A protein surface that mixes aromatic and aliphatic side chains with charged groups and exposed backbone poses a chemical problem: a binder must cover the nonpolar parts without burying polar groups that have no partner. The target here was such a surface on a nucleotidyltransferase domain protein from Clostridia, and the binder was a nanobody. All complex structures, and all effects on binding, were computed rather than measured.

Target sequence: MDKERPDIQAIIEQFADALKNQGIQIDKIILFGSQARGDAREDSDIDLLVVSSDFAQMPLYRRYEVLGKALARVMQPIEPLACTPEEVQVEKLSKASFLYDVLARQKTVEYRL

Starting nanobody: QLQLQESGPGLVKPSETLSLTCTVSGGSVSGEGYFWGWIRQPPGKGLEWIGHIFQGRRNFYNPSLENRVTISVDTSKNQFSLKLSSVTAADTAVYYCARAGRIGDFSDHRGQGTLVTVSS

The two are predicted to dock like this:
């Protein structure tokens, strides 16, 4: 058993709380990348898709500001992306999109908070 | 008006490195809020996302290509580039550079495309 794995769920919960403190209601968080595959190293990023309908009325720079404030509160190597529920509907995504590759071709773990 | 132009050799020998450059005009490659990436379409097949850069974050590459792909940016020339090492005939495709917004969908704002043939 690998006893040195970071507690990803606890880290995700801390990050979600920091977003909720800004008034963001989270539909779900999707873990992808090396942490989801199980081949993460100690210094690996924690790659997250943050899904919230509150992002629908935000231009990208506002989404980035919201994520940045949450990152400043959580001292973990999180790489978050802000999405709406509509934006993560795989059947509507182009096969040339990054999100299609993540959601349809890579391993992911969903967290409903 | 945002414009993207691919440039580079159209013929690459097997085992060598495919190298392409995207010149951006009407916008800044270092501007916040956009993904800048490469996609390709092999003959008779669908579009495939290769990888991208996003302001101040690490690059993301298609896992099937990850060990062979490098994307880099030259802000002084307003360009970004693709290097794909150890190419084979399977890498023959039309290559597009592209910009994407919120969800990384590169199909909307892309260049004309350039055919790269891998042949001995």
């Amino acid at each position: 058993m690998d006893k040195e794995r970071p507690d990803i769920q606890a880290i995700i919960e801390q990050f979600a709380d920091a977003l909720k403190n800004q008034g963001i209601q989270i539909d779900k968080i999707i873990l992808f990348g090396s942490q989801a595959r199980g081949d993460a190293r100690e210094d690996s990023d924690i790659d997250l898709l943050v899904v919230s309908s509150d992002f629908a009325q935000m231009p990208l720079y506002r989404r980035y500001e919201v994520l940045g404030k949450a990152l400043a509160r959580v001292m973990q190597p999180i790489e978050p992306l802000a999405c709406t529920p509509e934006e993560v509907q795989v059947e509507k995504l182009s096969k040339a999109s990054f999100l299609y590759d993540v959601l349809a071709r890579q391993k992911t773990v969903e967290y409903r908070l | 008006q945002l414009q993207l132009q691919e440039s580079g050799p159209g013929l690459v020998k097997p085992s060598e490195t495919l190298s392409l450059t995207c010149t951006v005009s009407g916008g800044s490659v270092s501007g916040e809020g956009y993904f800048w990436g490469w996609i390709r379409q092999p003959p008779g097949k669908g579009l495939e996302w290769i990888g991208h850069i996003f302001q101040g974050r690490r690059n993301f590459y298609n896992p099937s290509l990850e060990n062979r792909v490098t994307i880099s940016v030259d802000t002084s020339k307003n360009q970004f580039s693709l290097k794909l090492s150890s190419v084979t005939a399977a890498d023959t495709a039309v290559y597009y550079c592209a910009r994407a917004g919120r969800i990384g969908d590169f199909s909307d704002h892309r260049g004309q495309g350039t055919l790269v043939t891998v042949s001995s």

Residues are numbered sequentially along each chain, not by an antibody scheme. Each design was made from, and compared with, the best so far, called the baseline. Substitutions were carried forward only where stated.

## Design 1

The CDR2 substitutions F54→I and R57→F gave a poorer predicted binder than the starting nanobody. Binder F54 had no steady contact, but R57 had packed against target Y64 and P80, hydrogen-bonded to the P80 backbone and formed a salt bridge with E79. Phenylalanine can make neither polar interaction, although the variant could not be placed reliably and either change may have contributed.

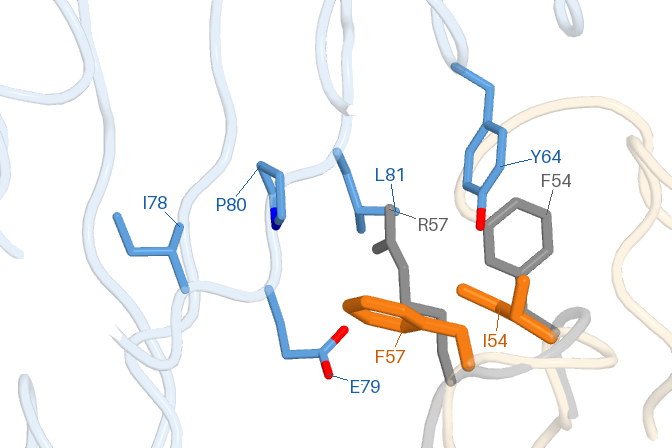
R57→F and F54→I on the earlier pose near target Y64, E79 and P80, with old side chains gray, new ones orange and target residues blue. The close-ups each come from a single predicted structure, whose polar contacts are dashed; a bond that most other predictions lack is treated as absent in the text.

## Design 2

With R58→Y in CDR2 and I103→S in CDR3, predicted affinity increased greatly, and both entered the baseline. Binder R58 had formed salt bridges with target D45 and D47, whereas the tyrosine found no steady partner. Binder I103 had packed against target E87 and L99, whereas the serine only grazed S97 and L99.

The nanobody also shifted, losing contacts that included its R57 salt bridge, but bringing its E32 onto target Y61 and its F35 onto target Y64 and F98. This packing against aromatic rings may have outweighed the losses, though neither substitution could be credited alone.

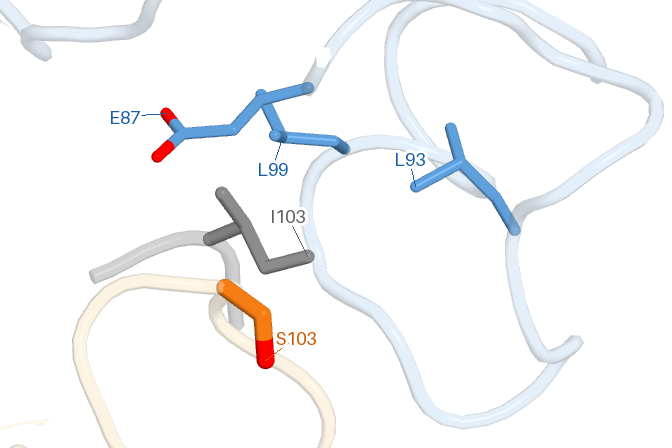
I103→S near target E87, L93 and L99.

## Design 3

Together, H52→V in CDR2 and R102→H in CDR3 were predicted to weaken binding greatly. Valine kept the contact with target F98. Binder R102 had hydrogen-bonded to the backbone of target A56 and M58, while the shorter histidine bonded to target E87 instead. The pose moved and binder F35 left target L60 and Y64, losses that the new contacts apparently did not offset.

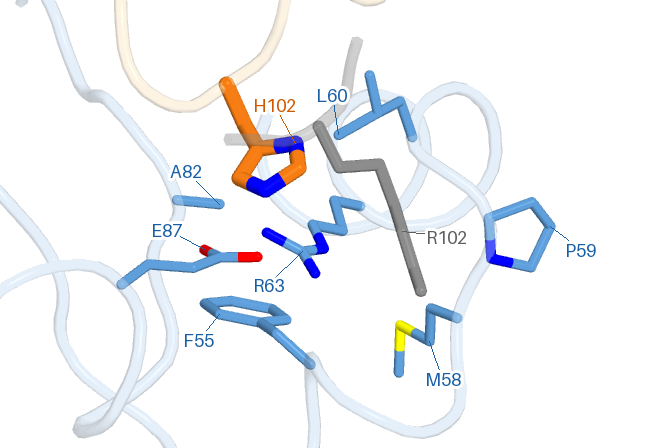
R102→H near target M58, L60, R63 and E87.

## Design 4

G104→Q in CDR3 made a much poorer predicted binder. The glycine had shared a backbone hydrogen bond with target F98. No dependable pose emerged for the variant, but so close an approach probably left little room for a side chain.

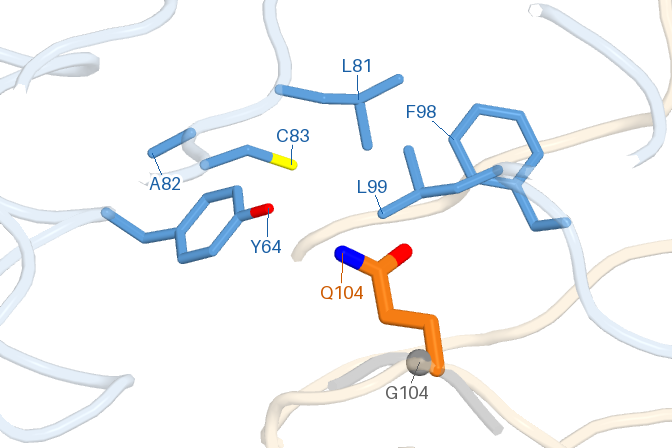
G104→Q near target Y64, L81, F98 and L99.

## Design 5

Predicted affinity decreased sharply with S107→N in CDR3. The serine had only brushed target S94 and A96, and the new complex was uncertain. Such light contacts did not explain the size of the effect.

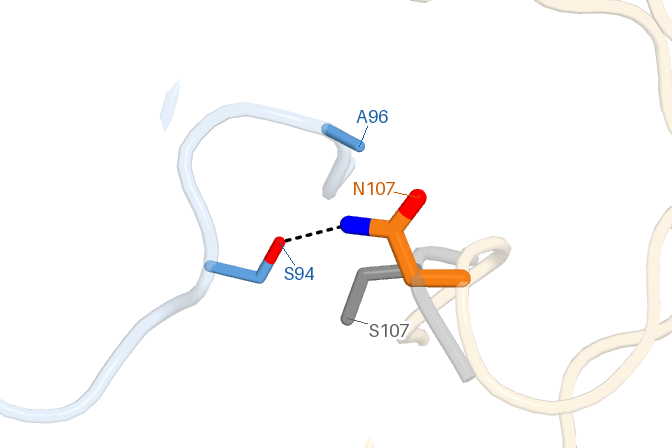
S107→N near target S94 and A96.

## Design 6

F60→I in CDR2 left predicted affinity about unchanged and was not retained. The phenylalanine had rested on target Y64 and L81, and isoleucine kept only L81. Binder Y58 now met target Y64, perhaps compensating for this and for contacts lost elsewhere.

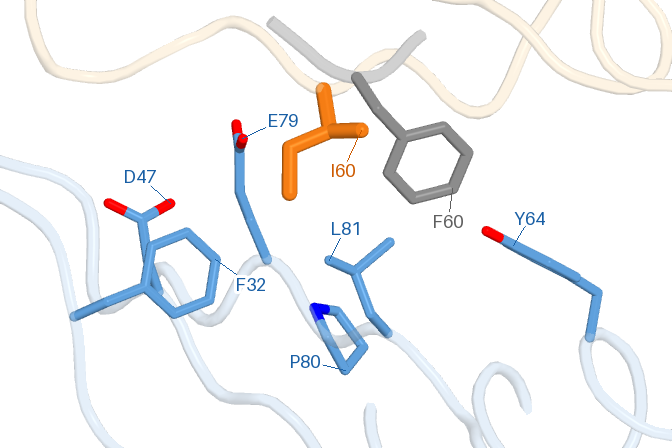
F60→I near target Y64, P80 and L81.

## Design 7

The design carrying F35→M in CDR1 was far inferior by the score. The ring had lain against target L60, Y64 and F98. Methionine yielded no reliable pose, suggesting that a flexible nonpolar chain could not replace a flat aromatic face.

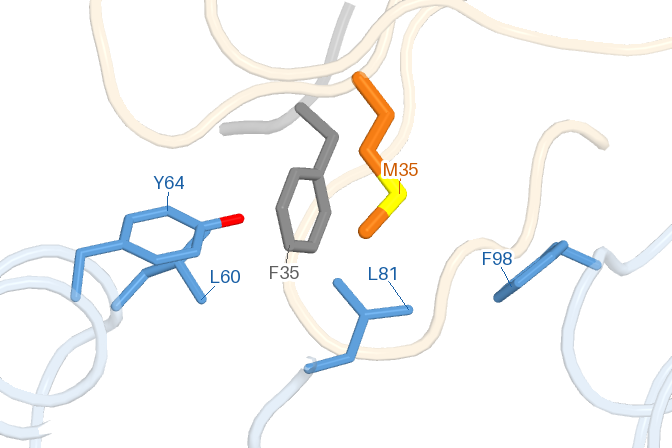
F35→M near target L60, Y64 and F98.

## Design 8

With H52→K in CDR2 and G104→L in CDR3, the nanobody was predicted to bind much more weakly. Both original residues had contacted target F98, and the variant's position was unresolved. Bulk in place of glycine may have sufficed, as in design 4, though a charge beside the ring could also have been costly.

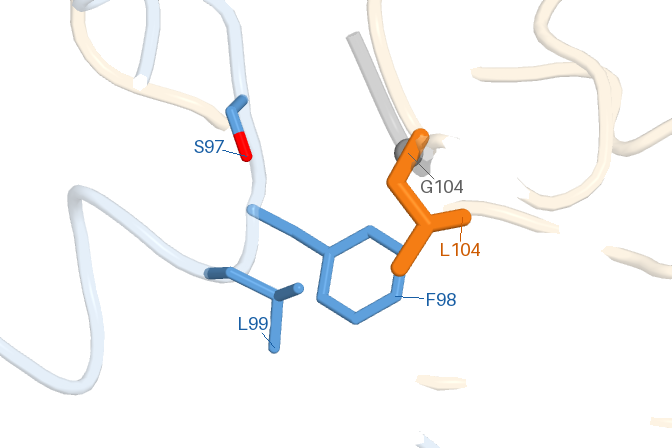
G104→L on the earlier pose, near target S97, F98 and L99.

## Design 9

Pairing H52→G with F54→Y in CDR2 decreased predicted affinity steeply. In the baseline, binder H52 touched target F98, and binder F54 had come to rest on target L60, Y61 and Y64. Removing one ring or adding a hydroxyl to the other could have disturbed this packing, but no trustworthy pose was obtained.

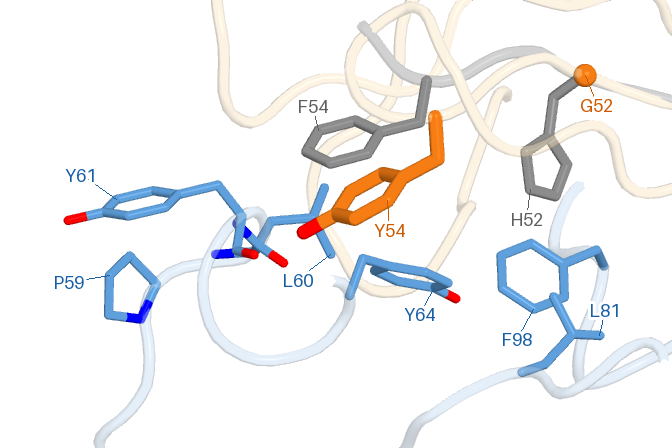
F54→Y and H52→G on the earlier pose, near target L60, Y61, Y64 and F98.

## Design 10

R102→I in CDR3 was predicted to weaken binding severely. Despite the nearby positive charge of target R63, arginine had packed along P59, L60 and R63 while bonding to the target backbone. An isoleucine side chain cannot donate hydrogen bonds, which may explain why no convincing complex was modelled.

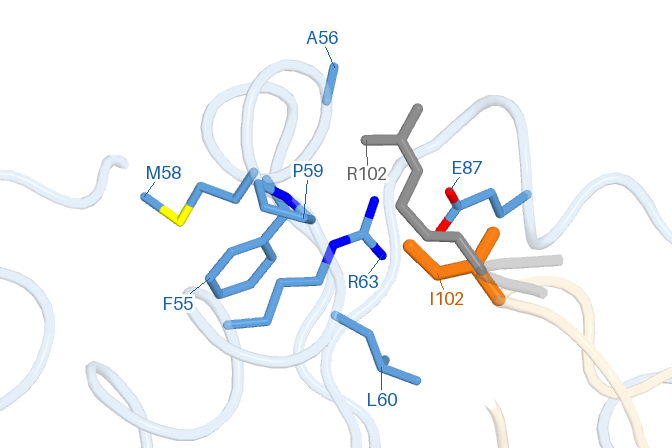
R102→I near target A56, M58, L60 and R63.

## Design 11

E32→W in CDR1 and F54→W in CDR2 produced a far poorer predicted binder. Both original side chains had leaned on target Y61. Tryptophan may have crowded this region, but the pose was uncertain and the two effects were not separated.

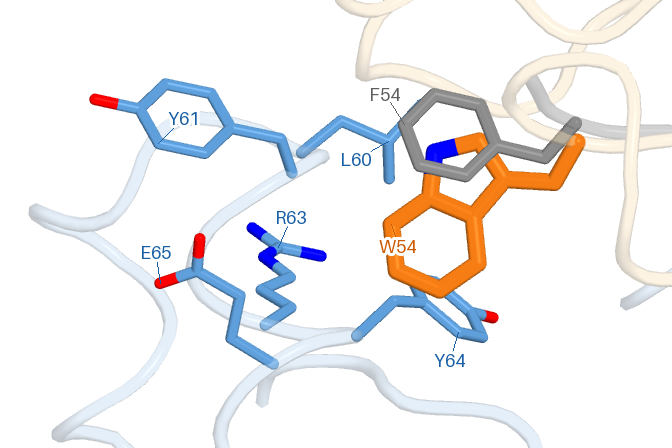
F54→W on the earlier pose, near target L60, Y61 and Y64.

## Design 12

The combination of F54→M in CDR2 and S107→T in CDR3 was greatly inferior by the score. It took a ring away from target L60, Y61 and Y64 and added a branch near target S94 and A96. Either change could have been responsible, and the variant had no well-defined pose.

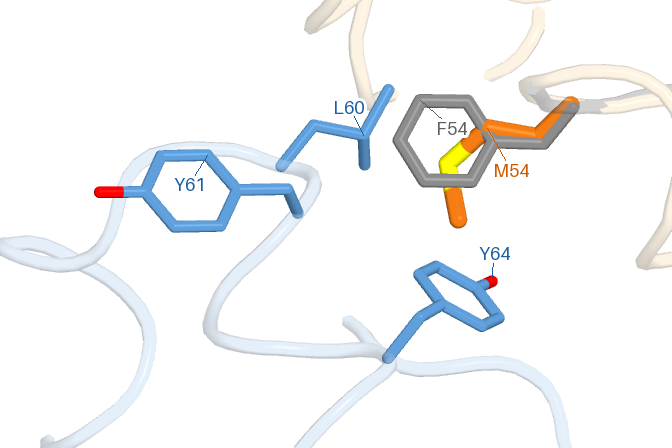
F54→M on the earlier pose, near target L60, Y61 and Y64.

## Design 13

After E32→L in CDR1, predicted affinity decreased greatly. Leucine packed against target Y61 as glutamate had, so the contacts offered no explanation. The negative charge or polarity of glutamate may have mattered.

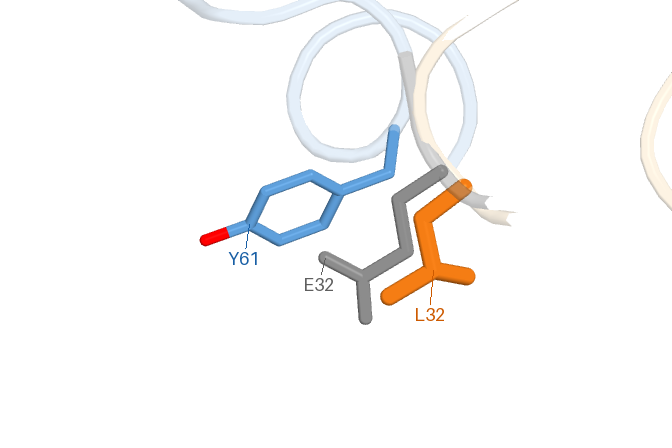
E32→L beside target Y61.

## Design 14

On its own, F54→W in CDR2 was predicted to weaken binding sharply. The variant could not be placed with confidence, possibly because the larger indole did not fit against target L60, Y61 and Y64. This substitution alone could therefore have accounted for design 11.

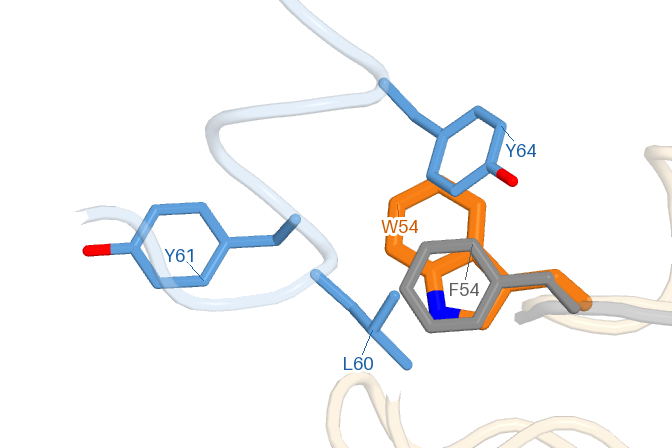
F54→W near target L60, Y61 and Y64.

## Design 15

The nanobody with F35→L in CDR1 was predicted to bind far more weakly. Its pose was indeterminate, but leucine presumably covered target L60, Y64 and F98 less well than the broader ring had.

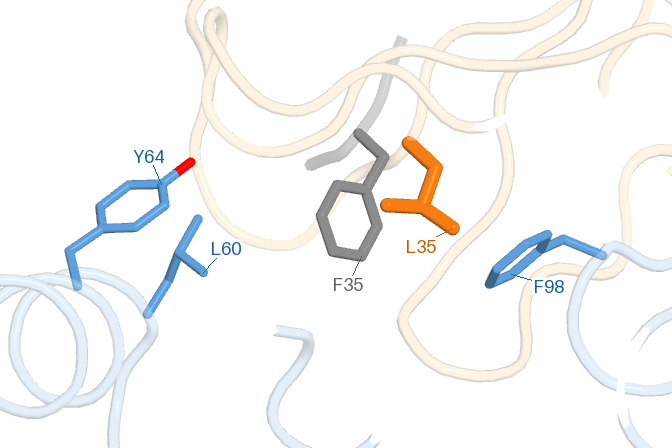
F35→L near target L60, Y64 and F98.

## Design 16

F35→I, at the same position, gave a much poorer predicted binder, again without a reliable pose. Together with methionine and leucine, it suggested that the patch around target Y64 and F98 favored aromatic shape over hydrophobicity alone.

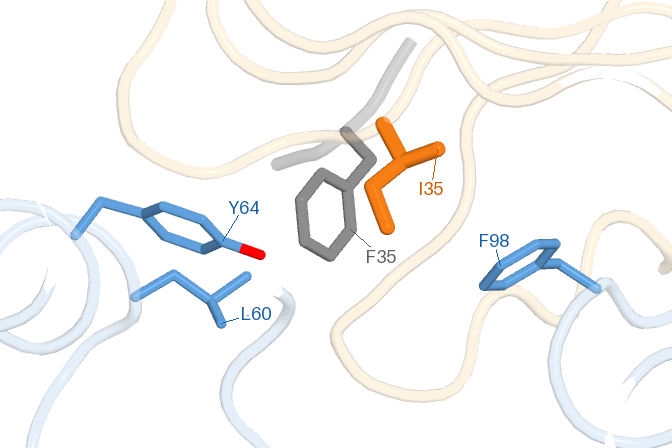
F35→I near target L60, Y64 and F98.

## Design 17

F60→L in CDR2 with F106→Y in CDR3 was far inferior by the score. Binder F60 had contacted target Y64 and L81, and binder F106 had shared a backbone hydrogen bond with target A96. The earlier tolerance of F60→I cast suspicion on the tyrosine, but leucine differs in shape and no dependable complex settled the question.

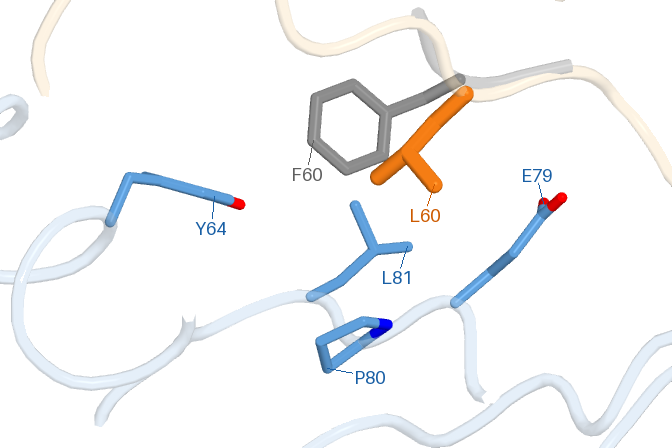
F60→L on the earlier pose, near target Y64 and L81.

## Design 18

Introducing H52→M in CDR2 and F106→W in CDR3 decreased predicted affinity greatly. Methionine still met target F98, but tryptophan only skimmed A96 and F98, and the backbone bond to A96 disappeared. Binder F35 lost target F98, and binder L47 lost target A96 and R105. New packing on target Y64, P80 and L81 apparently did not compensate.

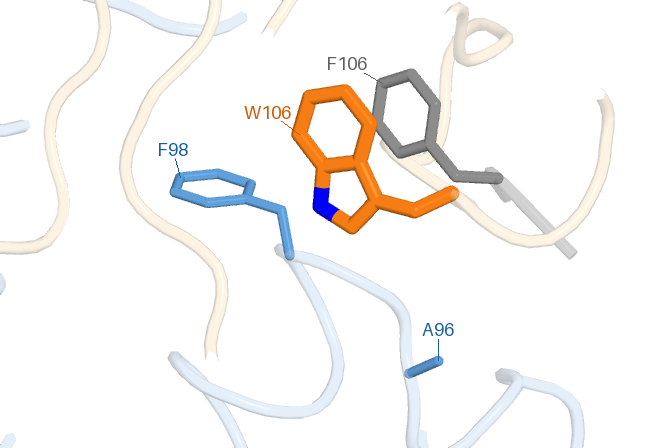
F106→W near target A96 and F98.

## Design 19

With G33→D in CDR1, the nanobody was predicted to bind more tightly and became the baseline. Aspartate, like glycine, made only glancing contact with target L60, so the contacts did not explain the gain. A less flexible loop or longer-range electrostatic attraction may have contributed.

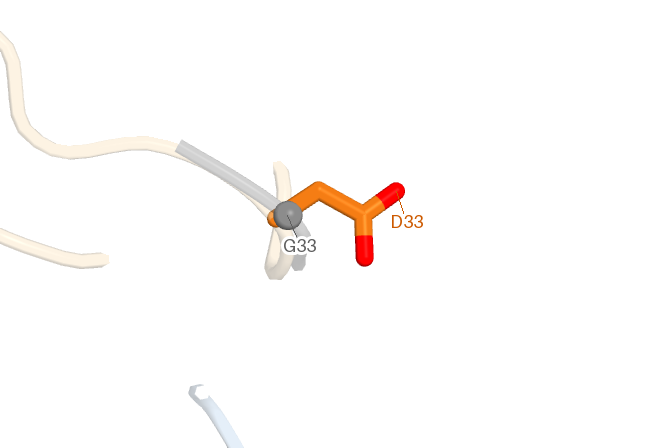
G33→D, with no target residue close enough to be drawn.

## The final design and the site's preferences

Design 19 was the best overall. It carried G33→D, R58→Y and I103→S, had a confidently modelled interface, and was a far better predicted binder than the start.

Final sequence: QLQLQESGPGLVKPSETLSLTCTVSGGSVSGEDYFWGWIRQPPGKGLEWIGHIFQGRYNFYNPSLENRVTISVDTSKNQFSLKLSSVTAADTAVYYCARAGRSGDFSDHRGQGTLVTVSS

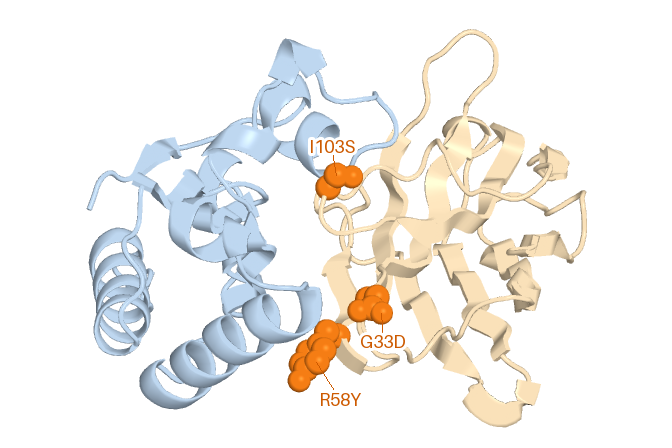
The final complex, with the target pale blue, the binder pale orange and side chains that differ from the start as orange spheres.

The predictions favored phenylalanine at binder positions 35 and 54, together covering target L60, Y61, Y64 and F98. Binder W49 and H52 added packing on F98, although H52 was never varied alone. In CDR3, the favored residues were arginine at 102, reaching the backbone of target A56 and M58, and glycine at 104 and phenylalanine at 106, pairing backbone to backbone with target F98 and A96. Framework residues L47, N62 and P63, never varied, extended the interface toward target D101, R105 and Q106.

The predictions also favored acidic residues at binder positions 32 and 33, serine at 107, and Y58 with S103 as a pair, while position 60 accepted phenylalanine or isoleucine. They disfavored nonaromatic replacements at 35, tryptophan at 54, leucine at 32, added bulk at 104 or 107, and loss of the long hydrogen-bond donor at 102. Overall, the preferred pose relied on fitted aromatic packing and backbone hydrogen bonds, and kept none of the starting salt bridges.